# Nanobody recognition of a Bacteroidales ATP-binding protein

The target was an ATP-binding protein from Bacteroidales.

Target sequence: LLYVKAFIERMIELARHQNPCDTICFHTEISPADLILYADENLIAQVVINLLKNAIQAIGSQPDGRIELRAYCNDMEEIWIEIKNNGPEIPSEIAEHIFIPFFTTKENGSGIGLSISRQIMRLSGGSLTLLREKETTFILKFK

Starting nanobody sequence: EVQLVESGGGVVQPGGSLRLSCVASRITYKWWALAWYRQTPGNQRDWLATINSDGRTKYADSVKGRFTVSRDNAKNTVYLQMNSLRPEDTALYYCRDNATDYWGQGTLVTVSS

The two are predicted to dock like this:
Amino acid sequence: LLYVKAFIERMIELARHQNPCDTICFHTEISPADLILYADENLIAQVVINLLKNAIQAIGSQPDGRIELRAYCNDMEEIWIEIKNNGPEIPSEIAEHIFIPFFTTKENGSGIGLSISRQIMRLSGGSLTLLREKETTFILKFK
Amino acid sequence: EVQLVESGGGVVQPGGSLRLSCVASRITYKWWALAWYRQTPGNQRDWLATINSDGRTKYADSVKGRFTVSRDNAKNTVYLQMNSLRPEDTALYYCRDNATDYWGQGTLVTVSS
């Protein structure tokens, strides 16, 4: 059982401590404010921290860096957590490959974190997808 | 509807100092970041400095050591202290909330003898 608002806020604080020179702003929208998710906190934390780390790295030294986290229950009663960043866009020709182990578009990237995050989501009964409309968005979908 | 209001610009001689103010009346989120930019005619806006909700700061190399960003939470105000001003610092200066695409009118700084 997760109280999504408090959980997301803890994840943001952890990610911000990993980057002491980081001035990226973080914006959250949790609807409803008392949203509850039934999932293993430690497993989902690994996914969220990895996605935040990737967003921070994608933004890099960009002076207007922004990360948005949204969580809500959709019309099909699924809970979605969206993590969006305004860093460089993922090219469409590689978007379907980013979850393959060791695949990376970053010259120094490991290519492991996204594949592990996808597997954790599948083991948790959900999925991890990429949405590319203007800004990169990773969506954790929970059934 | 006004979120950020810049002020404090003016005319100053080379070597002088100015303090710009940005009143931030509409910040509604916890992990904010406010940034100062400047623009000269015909050029893109240049980032100068950022300060976030934790008081962490970052500076462009071109102004490091001469400009200082700070905040006064009681007044909802962020400041840009500019020291050792040079003619090339002449520009329109903007304050921006990094979560938005809004740009105000800015405040003009002229460094001239």

All structures and binding effects were computed rather than measured, and may be mistaken.

1. Once glutamine was introduced in place of Arg56, in CDR2, the nanobody was predicted to bind more tightly than the starting design. The arginine had only grazed target Arg16, Pro20, Asp22 and Thr23, whereas glutamine rested against Asp22. In CDR3, binder Asn98 also gained packing against target Cys25 and hydrogen bonds to Thr23 and Arg66, so the benefit may have been partly indirect. This design became the reference.

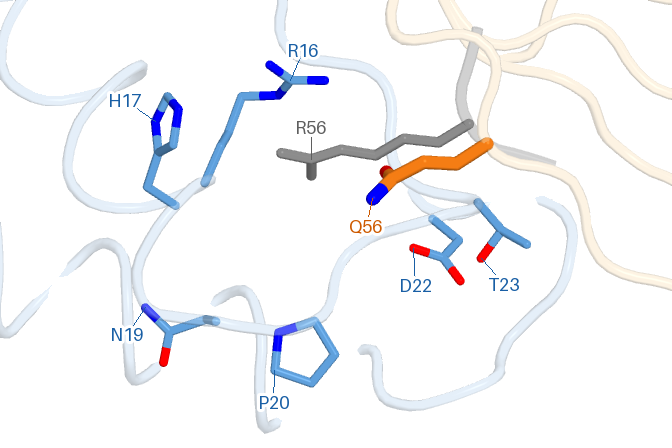
Glutamine in place of Arg56, with the old side chain gray, the new one orange, and target residues including Arg16, Pro20, Asp22 and Thr23 blue. These views use one predicted model apiece and draw its polar contacts as dashes; the text goes by what most predictions agree on, which may be fewer bonds.

2. Carrying isoleucine in place of Asn52, in CDR2, the binder formed a far weaker predicted interaction than the reference. Asparagine had made a hydrogen bond to the backbone of target Asp22, which a hydrocarbon side chain cannot do. That loss may explain why no reliable binding mode emerged. The swap was dropped.

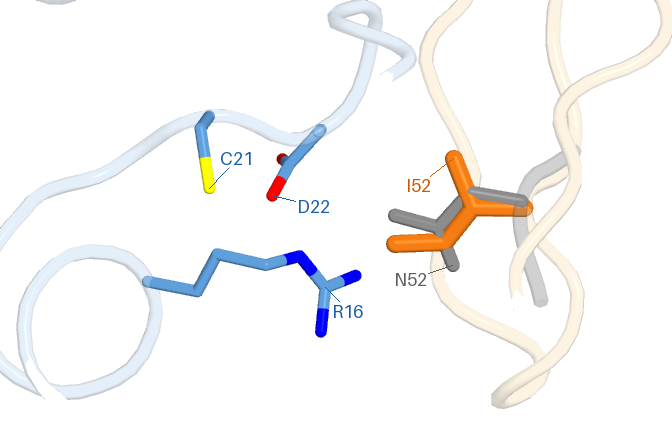
Isoleucine in place of Asn52, laid onto the earlier pose beside target Arg16, Cys21 and Asp22.

3. The variant with arginine in place of Gln56, tyrosine in place of Thr57 and isoleucine in place of Asn98 was predicted to bind better. The two new CDR2 residues only brushed the target. Ile98 gave up the asparagine's hydrogen bonds but still lay against target Cys25 and Asp64, and the fairly nonpolar cysteine plausibly suited it. Elsewhere, binder Thr50 gained a hydrogen bond to the backbone of target Pro63, while binder Lys58 gained one to the backbone of target Ser61 and a salt bridge with Asp22. All three swaps entered the new reference, their separate contributions unresolved by this comparison.

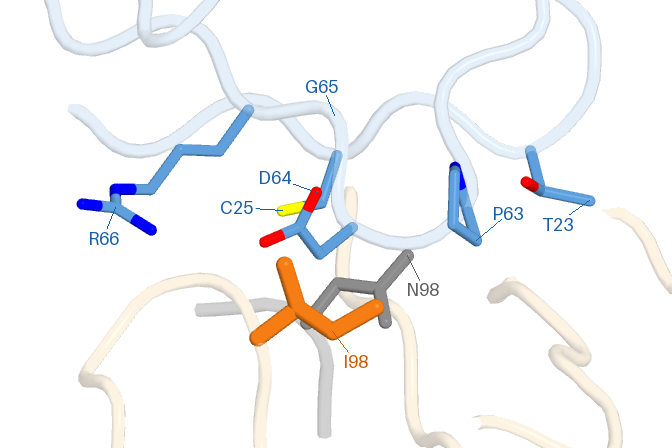
Isoleucine in place of Asn98, with target Thr23, Cys25 and Pro63 through Arg66.

4. Taken together, serine in place of Tyr29 and methionine in place of Leu34, both in CDR1, appeared to favor binding in the prediction. Serine preserved the tyrosine's contact with target His27 and added a hydrogen bond to the backbone of Phe26, suggesting that a small polar residue fitted well beside this strand. Position 34 made no lasting target contact before or after, although an indirect contribution remained possible. Both swaps were carried into the reference.

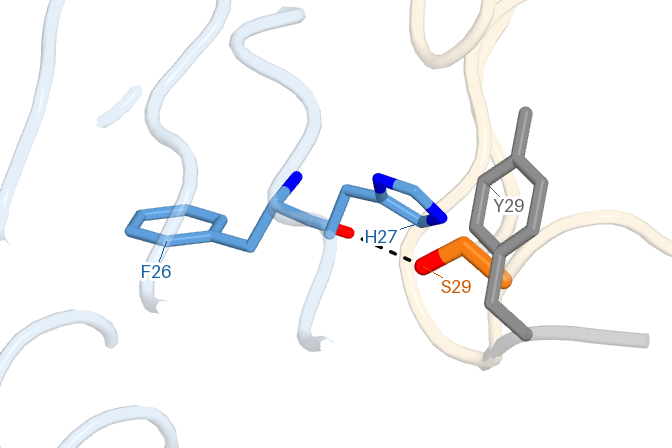
Serine in place of Tyr29, beside target Phe26 and His27.

5. The design with methionine in place of Asp54 and phenylalanine in place of Ile98 was expected to bind far worse, and it could not be placed convincingly on the target. Methionine removed the charge with which Asp54, in CDR2, had paired with target Arg16. Phenylalanine may have been too bulky for the space beside target Cys25 and Asp64. Either could have been responsible, and neither was kept.

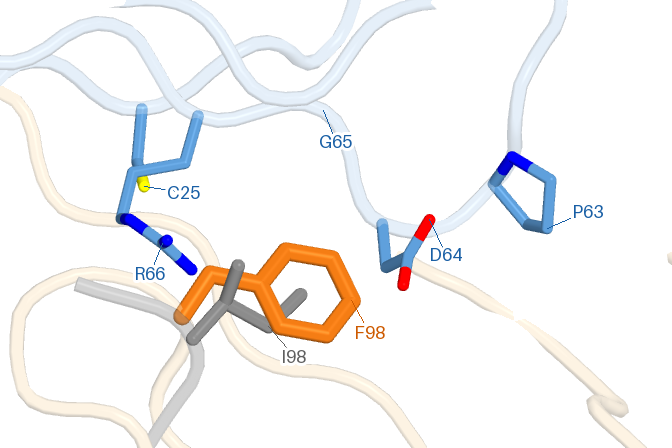
Phenylalanine in place of Ile98, with target Cys25 and Pro63 through Arg66.

6. Once tyrosine was introduced in place of Trp31, threonine in place of Tyr57 and asparagine in place of Ile98, predicted binding became far weaker, with no dependable model of the complex. In CDR1, Trp31 had lain against the target's helical residues Glu9, Ile12, Glu13 and Arg16 and against strand residue Phe26. It had also hydrogen-bonded to Glu13 and paired backbones with Phe26. Tyrosine's smaller ring might not span that surface, but the accompanying swaps could also have caused the decline. The reference stood.

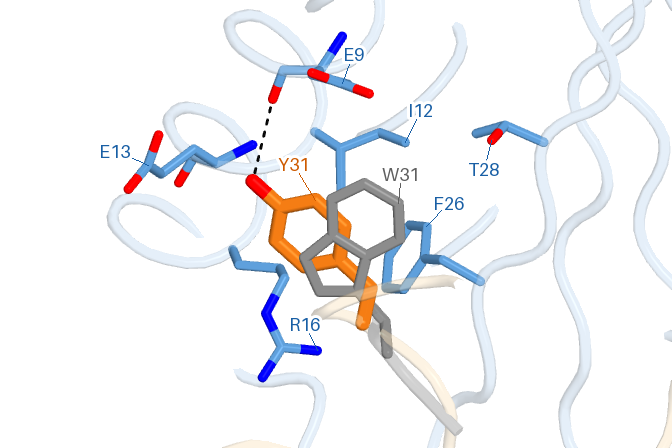
Tyrosine in place of Trp31, among target Glu9, Ile12, Glu13, Arg16 and Phe26.

7. Carrying aspartate in place of Thr28, tyrosine in place of Thr50 and lysine in place of Arg96, the binder had a far weaker computed interaction and an uncertain orientation. Binder Thr28, in CDR1, had merely skimmed target His27. Thr50, in CDR2, had fitted against target Thr23 and bonded to the Pro63 backbone, where a ring might not fit. Arg96, in CDR3, had formed a salt bridge with target Asp64, and lysine preserved its charge but not its reach or shape. All three swaps were discarded.

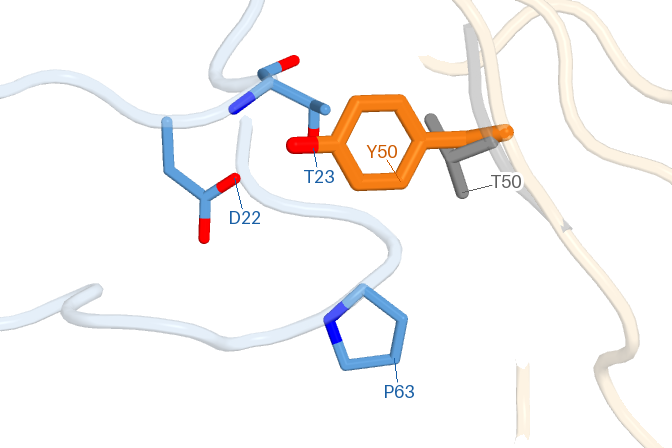
Tyrosine in place of Thr50, superimposed on the earlier pose with target Asp22, Thr23 and Pro63.

8. The variant with serine in place of Thr28, leucine in place of Ser29 and glutamate in place of Arg56 was predicted to bind far worse and was set aside. No trustworthy complex emerged, leaving only the former contacts as clues. Leucine may have disturbed the fit of binder position 29 against target Phe26 and His27. Glutamate may have been repelled by target Asp22, which the arginine had lightly touched.

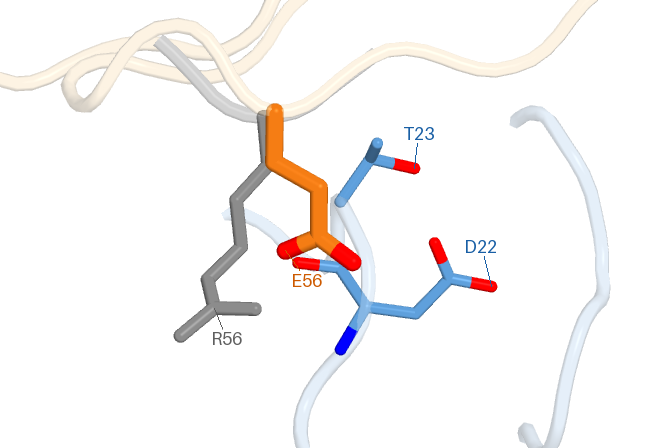
Glutamate in place of Arg56, laid onto the earlier pose near target Asp22 and Thr23.

9. Taken as a group, asparagine in place of Thr28, valine in place of Trp31 and histidine in place of Arg96 appeared to disfavor predicted binding strongly. The binder's placement became uncertain. Valine offered neither the tryptophan's broad surface nor a side-chain donor for target Glu13, and histidine, shorter than arginine and usually neutral, was unlikely to sustain the salt bridge with target Asp64. These effects could not be separated, and the reference was retained.

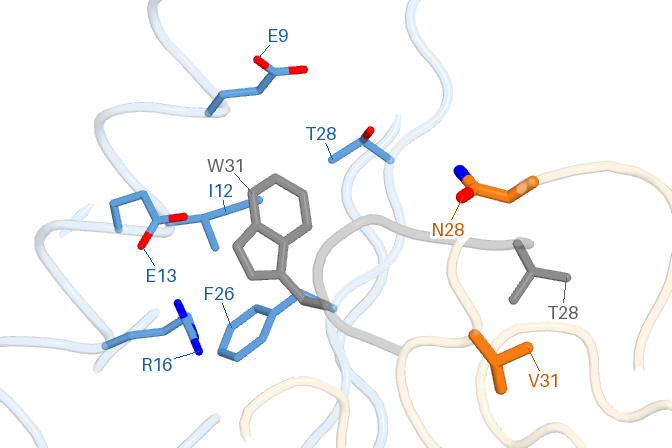
Valine in place of Trp31 and asparagine in place of binder Thr28, overlaid on the earlier pose with target Glu9, Ile12, Glu13, Arg16 and Phe26.

10. The design with threonine in place of Tyr57 and arginine in place of Ile98 was expected to bind far worse. Position 57 stayed in marginal contact with target Thr23. Arg98 gained a salt bridge and a hydrogen bond with target Asp64, but lost the packing against Cys25 and brought positive charge close to target Arg66. The new ion pair apparently could not offset the other changes, and both swaps were dropped.

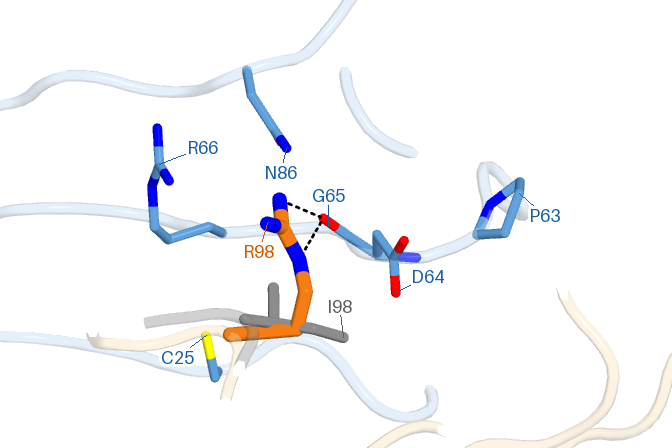
Arginine in place of Ile98, with target residues including Cys25, Asp64 and Arg66.

11. Once asparagine was introduced in place of Asp101, in CDR3, predicted binding became neither appreciably tighter nor weaker. The aspartate had only glanced against target Arg66, and asparagine made no persistent contact. Despite their opposite charges, Asp101 and Arg66 seemed to have gained little from each other. The reference kept its aspartate.

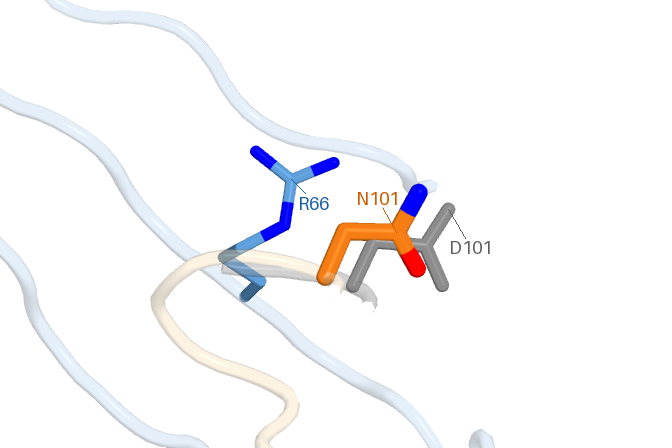
Asparagine in place of Asp101, with target Arg66.

12. Carrying phenylalanine in place of Thr50, the binder formed a far weaker modelled interaction than the reference. The ring still met target Thr23, but the hydrogen bond to the Pro63 backbone disappeared and the binder shifted. Binder Asn52 and Lys58 both lost their packing against Thr23, and Lys58 lost its salt bridge with target Asp22. One oversized side chain seemed to have dislodged its neighbors, and the swap was not kept.

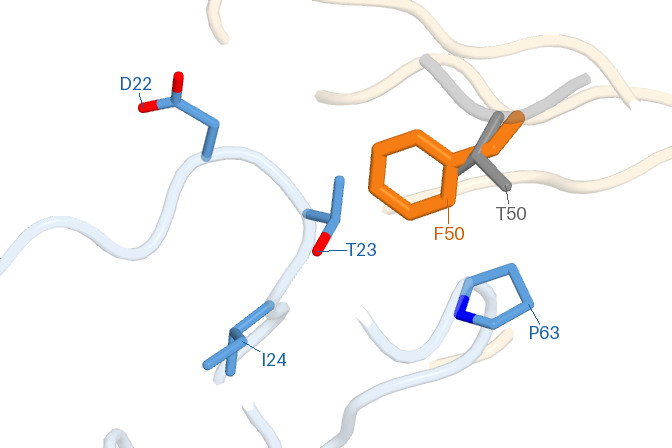
Phenylalanine in place of Thr50, with target Asp22, Thr23, Ile24 and Pro63.

13. The variant with tryptophan in place of Tyr57 was predicted to bind about as well as the reference. Both rings made only slight contact with target Thr23, so the extra aromatic surface presumably found little to cover. Tyrosine remained.

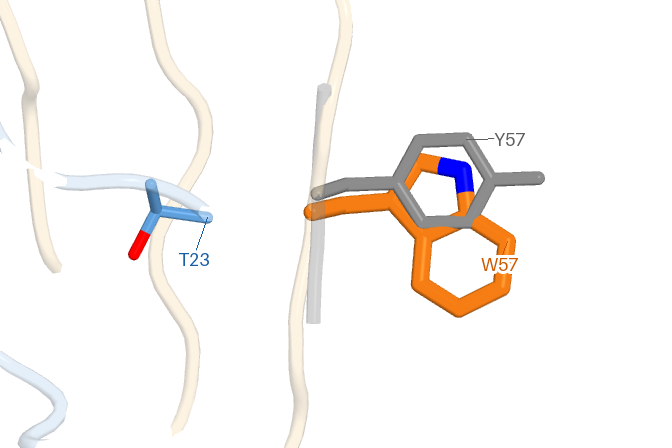
Tryptophan in place of Tyr57, near target Thr23.

14. In combination, alanine in place of Thr28, arginine in place of Lys58 and serine in place of Arg96 appeared strongly unfavorable to computed binding, and yielded no well-defined complex. Serine could not reproduce the salt bridge with target Asp64. Arginine conserved the charge at position 58, though perhaps not the lysine's fit against target Thr23 and Pro63, while alanine replaced a residue with little target contact. None was carried forward.

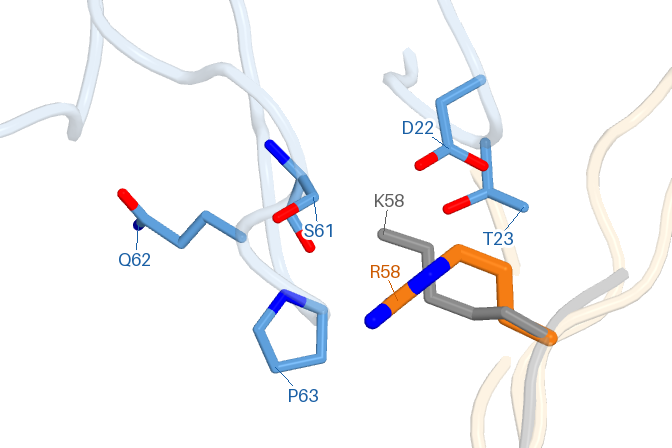
Arginine in place of Lys58, laid onto the earlier pose with target Asp22, Thr23 and Ser61 through Pro63.

15. The design with asparagine in place of Ile98 was expected to bind far worse. Asparagine hydrogen-bonded to the backbone of target Pro63, but forfeited the packing against Cys25 and Asp64 and the backbone hydrogen bond to Arg66. Binder Asn52 also lost its packing with target Thr23, as did binder Ala99 with target His27. This lone reversal isolated the value of isoleucine in the reference, suggesting that nonpolar fit mattered more here than a polar side chain. Ile98 stayed.

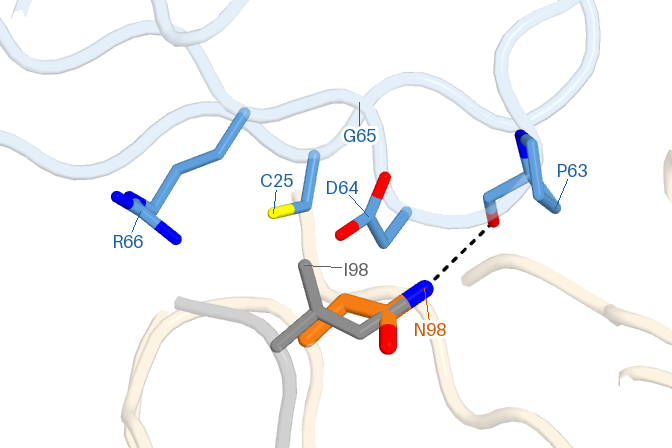
Asparagine in place of Ile98, with target Cys25 and Pro63 through Arg66.

16. Once threonine was introduced in place of Ser29, glutamine in place of Asp54 and arginine in place of Lys58, the nanobody became a weaker binder in the prediction. Threonine reproduced the serine's contacts. Glutamine reduced the salt bridge with target Arg16 to a hydrogen bond. Arg58 maintained the polar links to target Asp22 and Ser61, but leaned against those residues instead of Thr23 and Pro63. The lost charge pair or the altered packing could explain the decline, and the reference was unchanged.

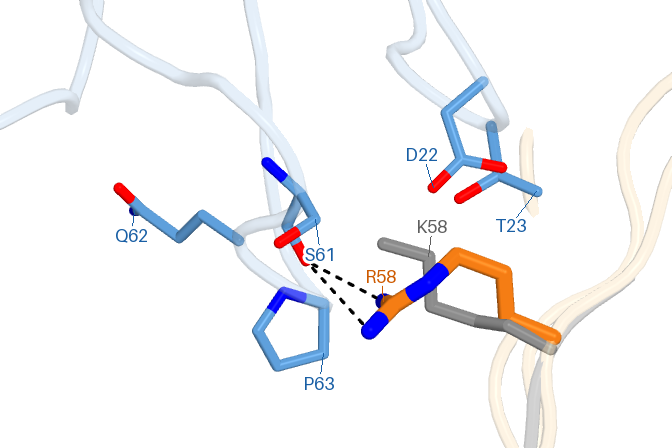
Arginine in place of Lys58, with target Asp22, Thr23 and Ser61 through Pro63.

The best design overall was the fourth, which had a confidently modelled interface and was predicted to bind far better than the starting nanobody. It carried serine in place of Tyr29, methionine in place of Leu34, tyrosine in place of Thr57 and isoleucine in place of Asn98, with position 56 restored to arginine.

Final nanobody sequence: EVQLVESGGGVVQPGGSLRLSCVASRITSKWWAMAWYRQTPGNQRDWLATINSDGRYKYADSVKGRFTVSRDNAKNTVYLQMNSLRPEDTALYYCRDIATDYWGQGTLVTVSS

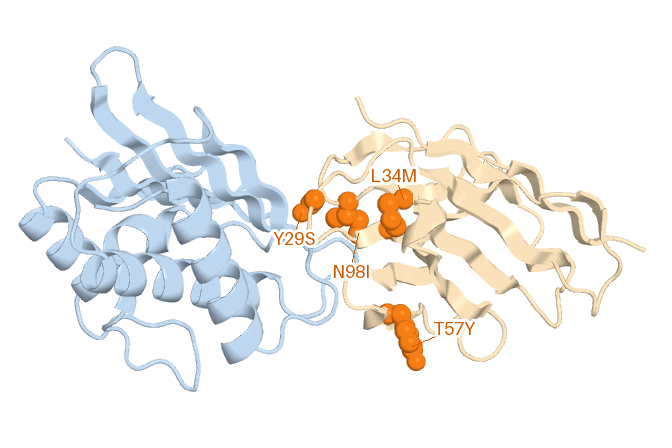
The final complex, with the target pale blue, the binder pale orange and the side chains that differ from the start as orange spheres.

The predictions favored a binder with broad aromatic coverage from Trp31, spanning the target's helix and Phe26, and branched nonpolar packing from Ile98 against target Cys25. Binder Ala33, Trp47 and Ala99 added packing against target Cys25, Pro63 and His27, respectively. Small polar residues, Ser29, Thr50 and Asn52, bonded to the target backbone. Around them, binder Lys30, Asp54, Lys58 and Arg96 complemented the charges of target Glu9, Arg16, Asp22 and Asp64, respectively.

Single swaps argued most clearly against a bulky ring at binder position 50, isoleucine at 52 and asparagine at 98. Combined swaps suggested, less directly, avoiding a smaller residue at 31, arginine or phenylalanine at 98, and loss of charge at 54 or 96. Positions 57 and 101 each tolerated a conservative swap. Overall, the predictions favored side chains sized to their sites, and an added polar contact did not rescue designs that had lost close packing.